# Tuning a nanobody against a helix-turn-helix protein

The target is a DNA-binding helix-turn-helix protein from the Terrabacteria group.

Target sequence: MDDLDRYIAEQMKDPAFREEHERTRLEFALTELLITARMEQDLTQKELAEKSGVRQSNISRIEKGQAVPSLVTLDKIAKALGKEVQVSFV

Starting nanobody, numbered sequentially along the chain: EVQLQASGGGLVQAGGSLRLSCAASGRTNSIGLMAWFRQAPGKEREFVTAIFWSSGSTSYTDSVKGRFTISRDNAKNTVYLEMNSLKPEDTAVYYCATGTYELGGGPPEIESKNYWGQGTQVTVSS

Co-folded model of the target and the binder:
């Protein structure tokens, strides 16, 4: 456990910090899913853009965690990968 | 698998300014939080400031509020620390650090991993 771990653990007592941390964790999970699915099909970002109709610049920003995709954008990307979006609360 | 490169340290007179940079490379989609810590000689390393990567939300230790500003340049995957009104008490090695996420042994497990840059020396003379 390093100094950053200790800082984060203390800040998790603050609800505003916890909310930010949880949101960031969710955003990571989404970007990792999209990158992995694209790479499993040996597609470049450009090729995915062509298949999905989503601009390559938007795909790049989404994969870098610099933009959050809309549900419409996410659906287009999933269908281009031969997949469907499922949503559940746990 | 995030690498951090810190730079911008130096010697400055009290009241002066410096700008530190921390460039991230590798799996930058995994970055959740970027932070600066500092360690003065003979003291424990202490938190200075942090920024959430996606929202830009910031926090600062009390002793630097109003004098230091953390910011992010999305295009360069770089975090900056603007240090103004520097005091001899700010003399330290400054370290950037990042809290990242990774998938664990199986989905949907998400684990955290921290990466640290090399320190950069800031010296403030009176």
């Amino acid at each position: 456990m390093d100094d950053l771990d200790r800082y984060i653990a203390e800040q998790m007592k603050d609800p505003a910090f916890r909310e930010e941390h949880e949101r960031t964790r969710l955003e990571f999970a989404l970007t990792e899913l999209l990158i992995t699915a694209r790479m499993e099909q040996d597609l470049t970002q450009k090729e995915l853009a062509e298949k999905s109709g989503v601009r390559q610049s938007n795909i790049s920003r989404i994969e870098k965690g610099q933009a959050v995709p809309s549900l419409v954008t996410l659906d287009k990307i999933a269908k281009a990968l031969g997949k469907e979006v499922q949503v559940s609360f746990v | 698998e995030v690498q951090l490169q810190a730079s911008g340290g130096g010697l400055v007179q009290a009241g002066g300014s410096l700008r530190l940079s921390c460039a991230a490379s590798g799996r930058t989609n995994s970055i959740g939080l970027m932070a600066w810590f500092r360690q003065a000689p003979g003291k424990e390393r202490e938190f200075v400031t942090a920024i959430f990567w996606s929202s830009g939300s910031t926090s600062y230790t009390d002793s630097v509020k109003g004098r230091f500003t953390i910011s992010r340049d999305n295009a360069k995957n770089t975090v900056y620390l603007e240090m103004n009104s520097l005091k001899p008490e700010d003399t330290a090695v400054y370290y950037c650090a990042t809290g990242t996420y990774e998938l664990g042994g199986g989905p949907p497990e998400i684990e955290s991993k921290n990466y640290w840059g090399q320190g950069t020396q800031v010296t403030v003379s009176s």

All structures and binding changes described here are computed predictions, not experimental observations.

## The binding loops and the target's His21 region

Q: How does N29P+F52L+Y101F compare with the starting nanobody, our first template?

A: It ranks far worse and is dropped. In the template, binder Asn29 hydrogen-bonds to target Thr31 and Glu32, binder Phe52 rests against target Phe17, Glu20 and His21, and binder Tyr101 hydrogen-bonds to that histidine. The mutations remove an amide, an aromatic ring and a hydroxyl at once. The mutant cannot be placed reliably on the target, so which loss matters most is unclear.

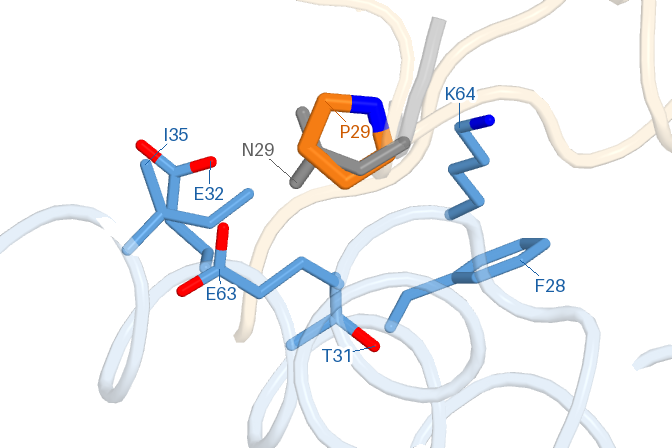
The N29P site near target Thr31, Glu32 and Lys64, with the old side chain gray, the new one orange and target residues blue. The close-ups each come from a single predicted structure, whose polar contacts are dashed; the discussion ignores those that don't recur across predictions.

Q: What follows from S55T+A97G?

A: Predicted affinity falls, so the template stays. In CDR2, Thr55 keeps serine's hydrogen bond to target Glu20 and adds packing, while CDR3 position 97 only grazes target Leu4 either way. Elsewhere, binder Trp116 loses packing with target Asp2 and Asp3, and binder Ile110 loses its backbone hydrogen bond to target Arg25. A flexible glycine may loosen the base of CDR3.

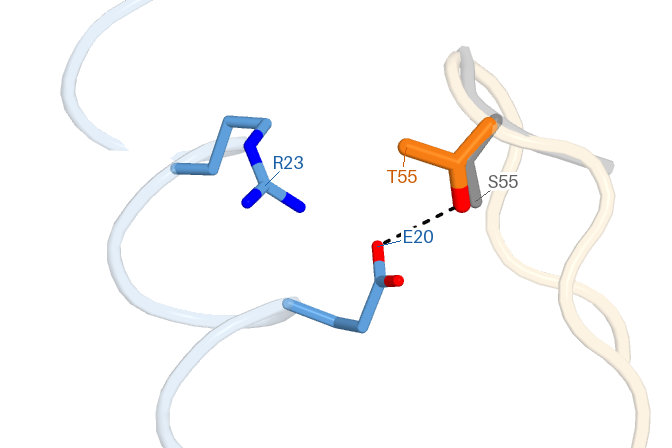
S55T beside target Glu20 and Arg23.

Q: What does F52W do on its own?

A: It is expected to enhance affinity and becomes the template. In CDR2, Trp52 keeps phenylalanine's contacts with target Phe17, Glu20 and His21 and also reaches Thr24. The larger ring probably covers this helical surface more fully, outweighing the loss of binder Ile110's backbone hydrogen bond to target Arg25.

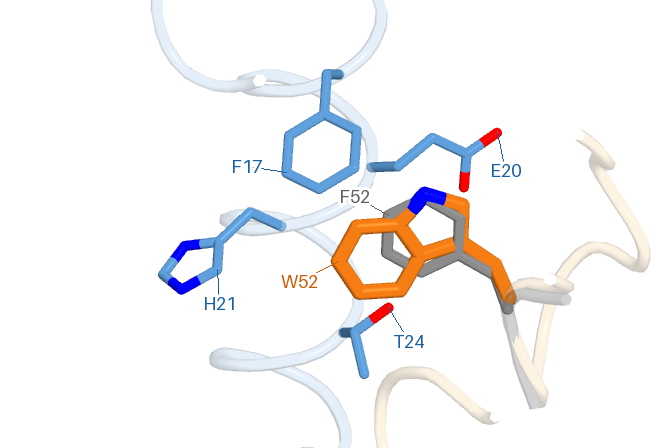
F52W among target Phe17, Glu20, His21 and Thr24.

Q: How does the CDR3 pair G99W+N114T fare?

A: It ranks better, and both mutations are carried forward. Binder Gly99 hardly reaches target Leu4, whereas Trp99 lies against Leu4, Ile8, Met12 and His21. Binder Thr114 keeps asparagine's hydrogen bond to target Asp2 but not the one to Asp5. Covering a largely hydrophobic patch with tryptophan is a plausible source of the gain, though this step does not separate the two mutations.

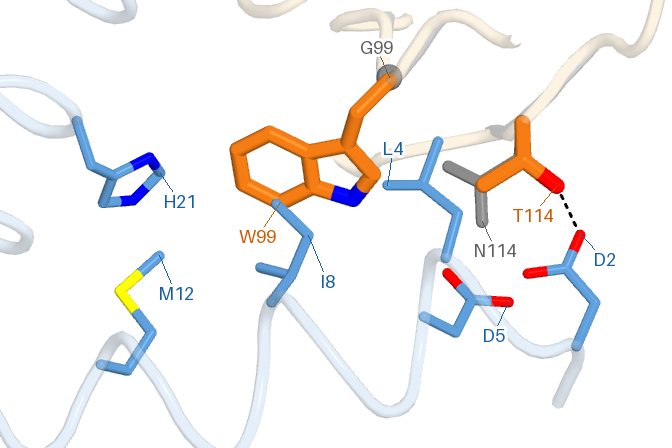
G99W+N114T with target Asp2, Leu4, Asp5, Ile8, Met12 and His21.

Q: Where does S55Y+W99I+I110L rank?

A: Far below the template, which is retained. Binder Ile99 touches only Ile8 of the four target residues that tryptophan covers. Binder Tyr55 trades the hydrogen bond to target Glu20 for one to Glu27, and binder Leu110 exchanges target Phe28 for Ala29. The new contacts apparently cannot make up for those surrendered.

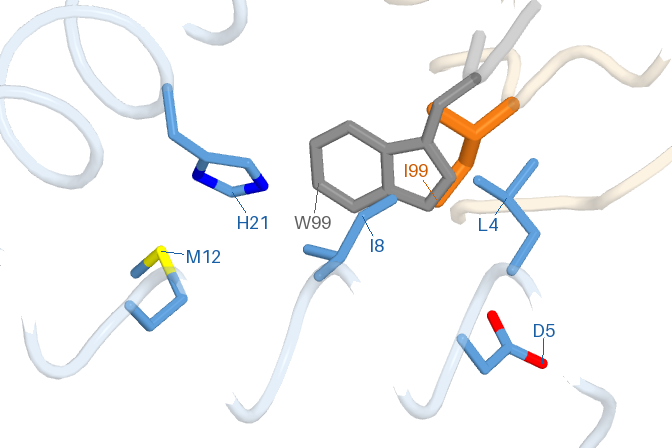
W99I near target Leu4, Ile8, Met12 and His21.

## CDR1, CDR2 and the target's glutamates

Q: What is the effect of S54N+L103V+S112T?

A: Predicted affinity rises, and all three mutations join the template. In CDR2, Asn54 hydrogen-bonds to target Glu27, as serine does. In CDR3, Val103 keeps leucine's contacts with target Phe28 and Glu32, and position 112 makes no lasting contact either way. Framework Asn74 gains packing against target Gln66 while some other packing disappears, so the contacts do not clearly explain the gain.

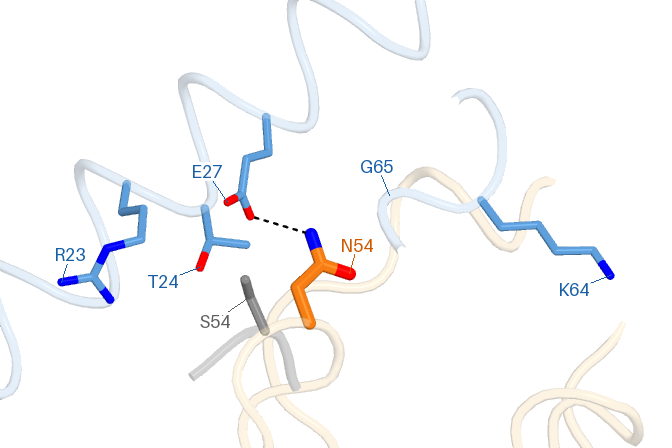
S54N with target Glu27 and nearby Arg23, Thr24 and Lys64.

Q: Does S57G move the ranking?

A: The ranking is essentially unchanged, and the template keeps Ser57. This CDR2 position only brushes target Glu20 with either residue, so there seems to be little to lose.

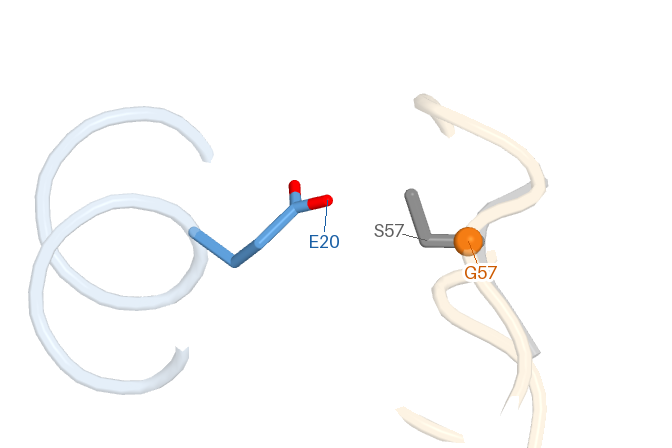
S57G next to target Glu20.

Q: What happens with A35I+W52N?

A: The calculation strongly disfavors the pair, and it is discarded. In CDR1, Ile35 makes firmer contact with target Leu4 than alanine does. Binder Asn52 hydrogen-bonds to target Thr24 but gives up tryptophan's packing against Phe17 and His21. A small polar group seems a poor substitute for a broad ring here, although Ile35 may share the blame.

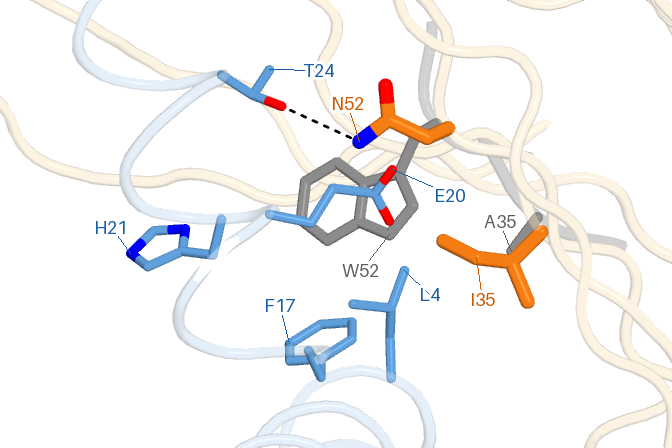
A35I+W52N with target Leu4, Phe17, Glu20, His21 and Thr24.

Q: How does N29G+W52F+V103L compare?

A: Predicted affinity falls sharply, and the template stands. In CDR1, Gly29 has no side chain to hydrogen-bond with target Thr31 and Glu32. Binder Phe52 loses target His21 and Thr24, and binder Leu103 loses target Phe28. Two of these mutations merely restore starting residues, so the missing Asn29 amide may well add to the cost of the smaller ring.

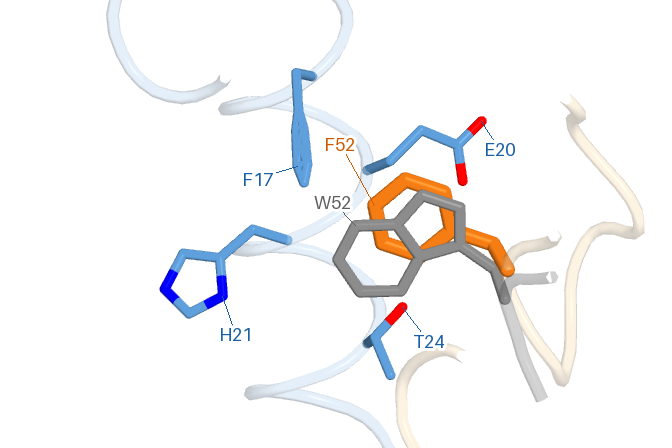
W52F beside target Phe17, Glu20, His21 and Thr24.

Q: What does the calculation make of R27K+S57N?

A: It ranks about level with the template and is not adopted. In CDR1, Lys27 preserves arginine's salt bridge to target Glu32, suggesting that either positive side chain serves. Binder Asn57 adds a hydrogen bond and packing with target Glu20, to no evident benefit. A new hydrogen bond often just replaces one made with water.

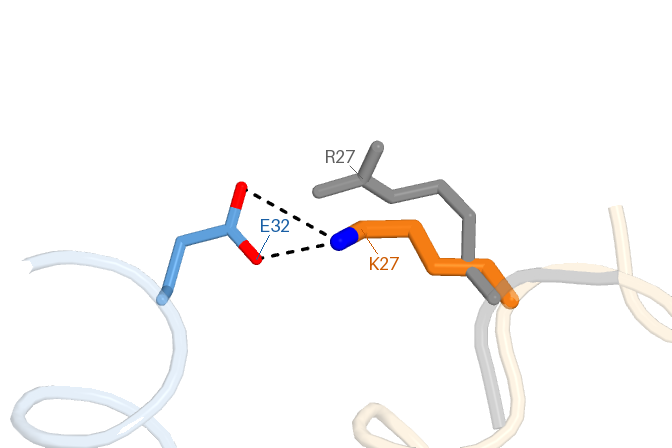
R27K with target Glu32.

## The central surface and its flanks

Q: What comes of L33R+W99L+Y101M?

A: The combination ranks far worse and is set aside. In the template, binder Trp99 covers target Ile8, Met12 and His21, while binder Tyr101 lies along target His21, Thr24, Arg25 and Phe28. Both rings are removed, and binder Arg33 puts a charge where leucine skims target Leu4, Tyr7 and Ile8. Any of these could hurt, but no dependable model of the mutant complex emerges to show how.

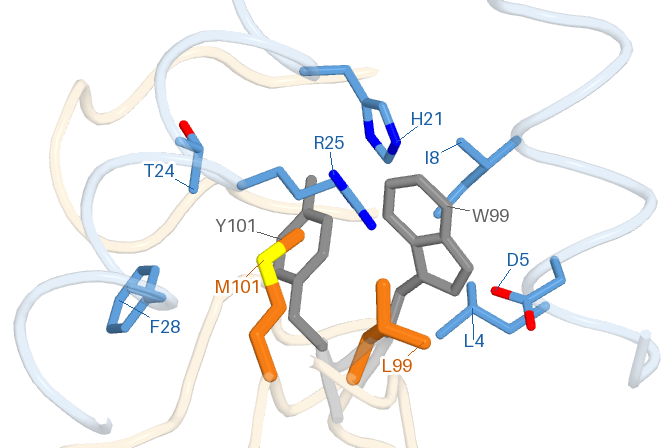
W99L+Y101M with target Ile8, His21, Thr24, Arg25 and Phe28.

Q: How does the single CDR1 mutation G32D fare?

A: It is expected to reduce affinity greatly, so the binder keeps Gly32. Glycine scarcely meets target Thr24, while aspartate hydrogen-bonds to both Thr24 and His21. However, binder Trp52 loses its packing against Thr24. The likely costs are crowding and the partial burial of a charge, which the added hydrogen bonds do not seem to repay.

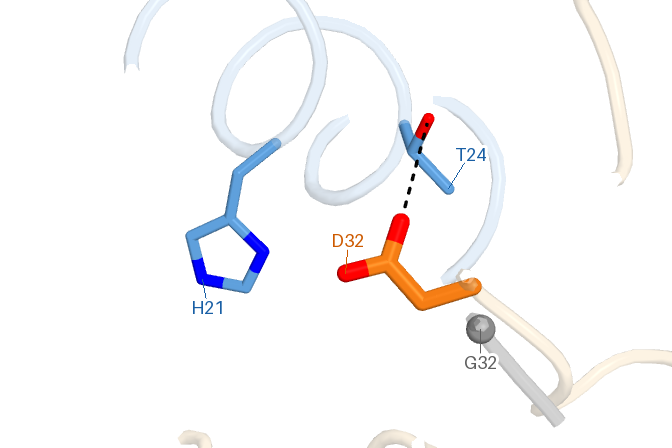
G32D beside target His21 and Thr24.

Q: Which way does W52F+W99Q+T114D shift predicted affinity?

A: It falls, leaving the template in place. Binder Phe52 no longer reaches target Thr24. Binder Gln99 touches target Ile8 and hydrogen-bonds to His21 but loses Met12. Binder Asp114 gives up threonine's hydrogen bond to target Asp2 and sets a negative charge near Asp2 and Asp5, where repulsion is likely.

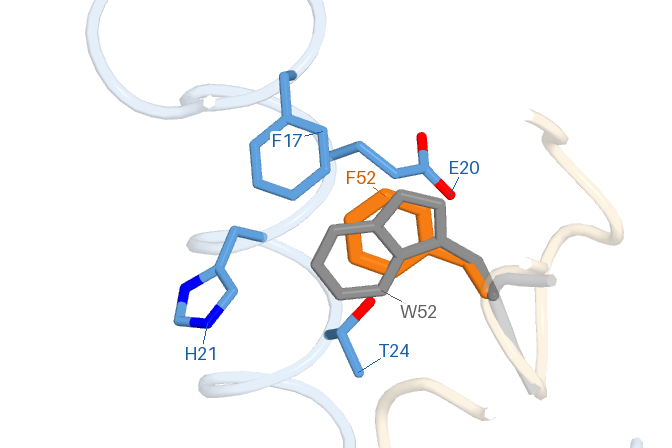
W52F with target Phe17, Glu20, His21 and Thr24 around it.

Q: What about S57Y+T98W?

A: The pair is disfavored by the calculation and is not kept. Binder Tyr57 leans on target Glu20 more than serine does, while CDR3 position 98 stays at the fringe of target Leu4. Elsewhere, binder Arg27 loses its salt bridge to target Glu32, and binder Asn29 loses both hydrogen bonds. The added bulk may shift the loops enough to disturb CDR1.

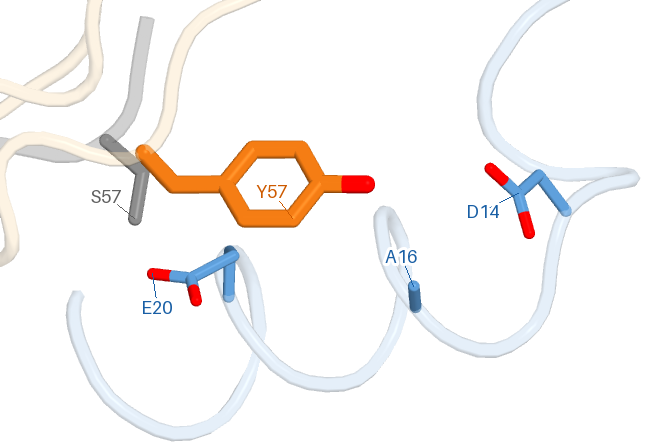
S57Y near target Asp14, Ala16 and Glu20.

## The target's Thr31 patch and amino terminus

Q: How does N29F+W99D rank?

A: Far worse, so neither mutation is retained. Binder Phe29 contacts target Phe28, Thr31, Ile35 and Lys64 but cannot make asparagine's hydrogen bonds. Binder Asp99 keeps only target Ile8 among tryptophan's partners and brings a like charge close to target Asp5. Each side chain appears chemically mismatched to its site, though their effects cannot be separated.

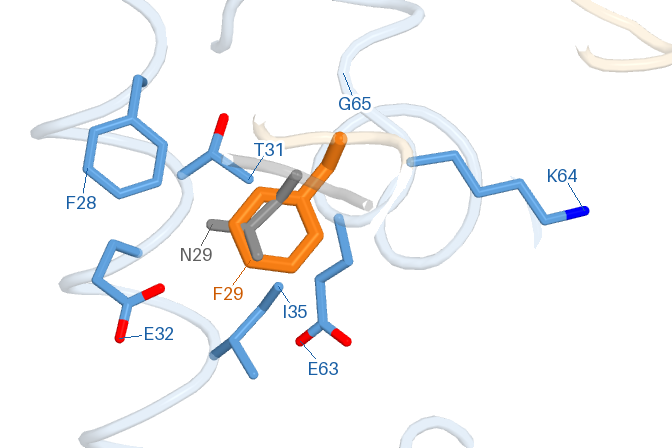
N29F among target Phe28, Thr31, Glu32, Ile35 and Lys64.

Q: What results from N29I+G32R+T98K?

A: Predicted affinity falls steeply, and the template is unchanged. Binder Ile29 forfeits the hydrogen bonds to target Thr31 and Glu32, and binder Lys98, like threonine, makes almost no contact. Binder Arg32 hydrogen-bonds to target His21, but binder Tyr101 loses a bond to that histidine and binder Trp52 loses target Thr24. Since side chains of opposite charge at binder position 32 accompany the same Trp52 loss, limited space may be the common problem.

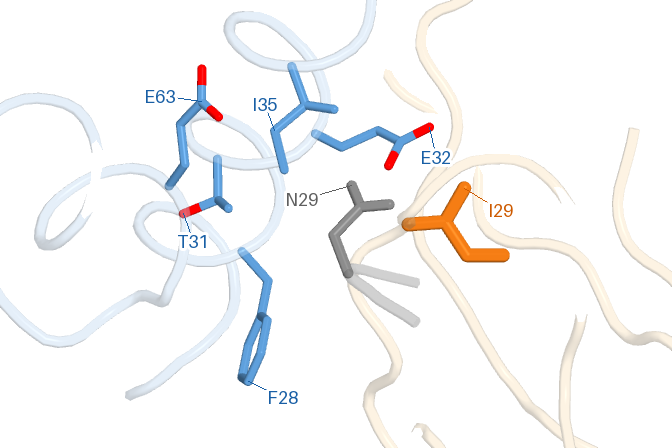
N29I near target Phe28, Thr31, Glu32 and Ile35.

Q: What does W99V+I110M+T114L do in CDR3?

A: It is strongly disfavored and is dropped. Binder Val99 touches target Leu4 and Ile8 but falls short of Met12 and His21. Binder Met110 keeps isoleucine's partners, while binder Leu114 loses the hydrogen bond to target Asp2. Binder Arg27 and Asn29 also lose their polar links, so the damage seems to spread into CDR1.

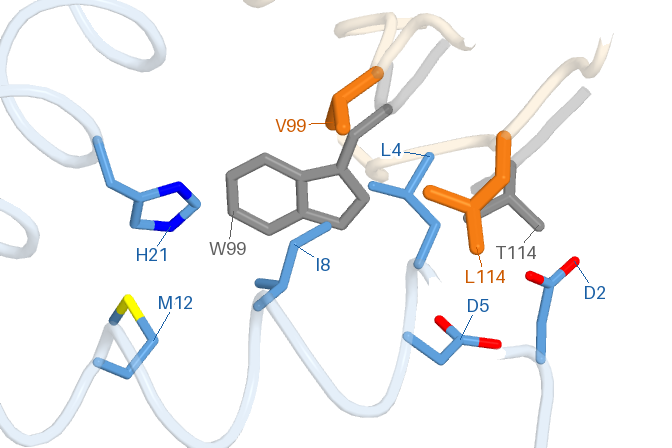
W99V+T114L with target Asp2, Leu4, Asp5, Ile8, Met12 and His21.

## The whole interface

The best design carries F52W+S54N+G99W+L103V+S112T+N114T. It ranks far better than the starting nanobody, and its interface is predicted with confidence.

Final sequence: EVQLQASGGGLVQAGGSLRLSCAASGRTNSIGLMAWFRQAPGKEREFVTAIWWNSGSTSYTDSVKGRFTISRDNAKNTVYLEMNSLKPEDTAVYYCATWTYEVGGGPPEIETKTYWGQGTQVTVSS

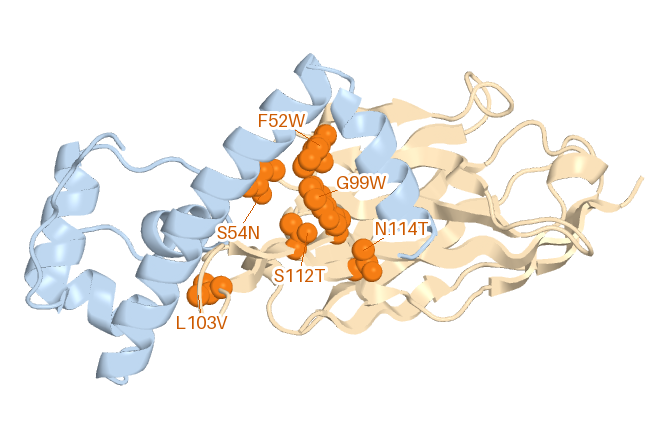
The whole final complex, with the target pale blue, the binder pale orange and the side chains that differ from the start as orange spheres.

The predictions favor large aromatic side chains around target His21: binder Trp52 toward target Phe17 and Thr24, binder Trp99 over target Ile8 and Met12, and binder Tyr101 along target Arg25 and Phe28. Only Trp52 has its benefit isolated by a single mutation, but every step that replaces one of the three ranks worse.

Around this center, they favor polar partners for an acidic surface. Binder position 27 suits a positive charge facing target Glu32, and Asn29 supplies hydrogen bonds to target Thr31 and Glu32. Small neutral hydrogen-bonding residues at binder positions 54, 55 and 114 meet target Glu27, Glu20 and Asp2, respectively. Framework Phe37, Arg45, Phe47 and Trp116 hold the target's amino-terminal region, though no step tests them. Binder position 57 appears tolerant of small residues.

The predictions argue against shrinking the central rings, replacing binder Asn29 with a nonpolar residue, putting a larger, charged residue in place of binder Gly32, or placing acidic side chains near target Asp2 and Asp5. They tend to favor added contacts when the aromatic center and its polar anchors stay in place.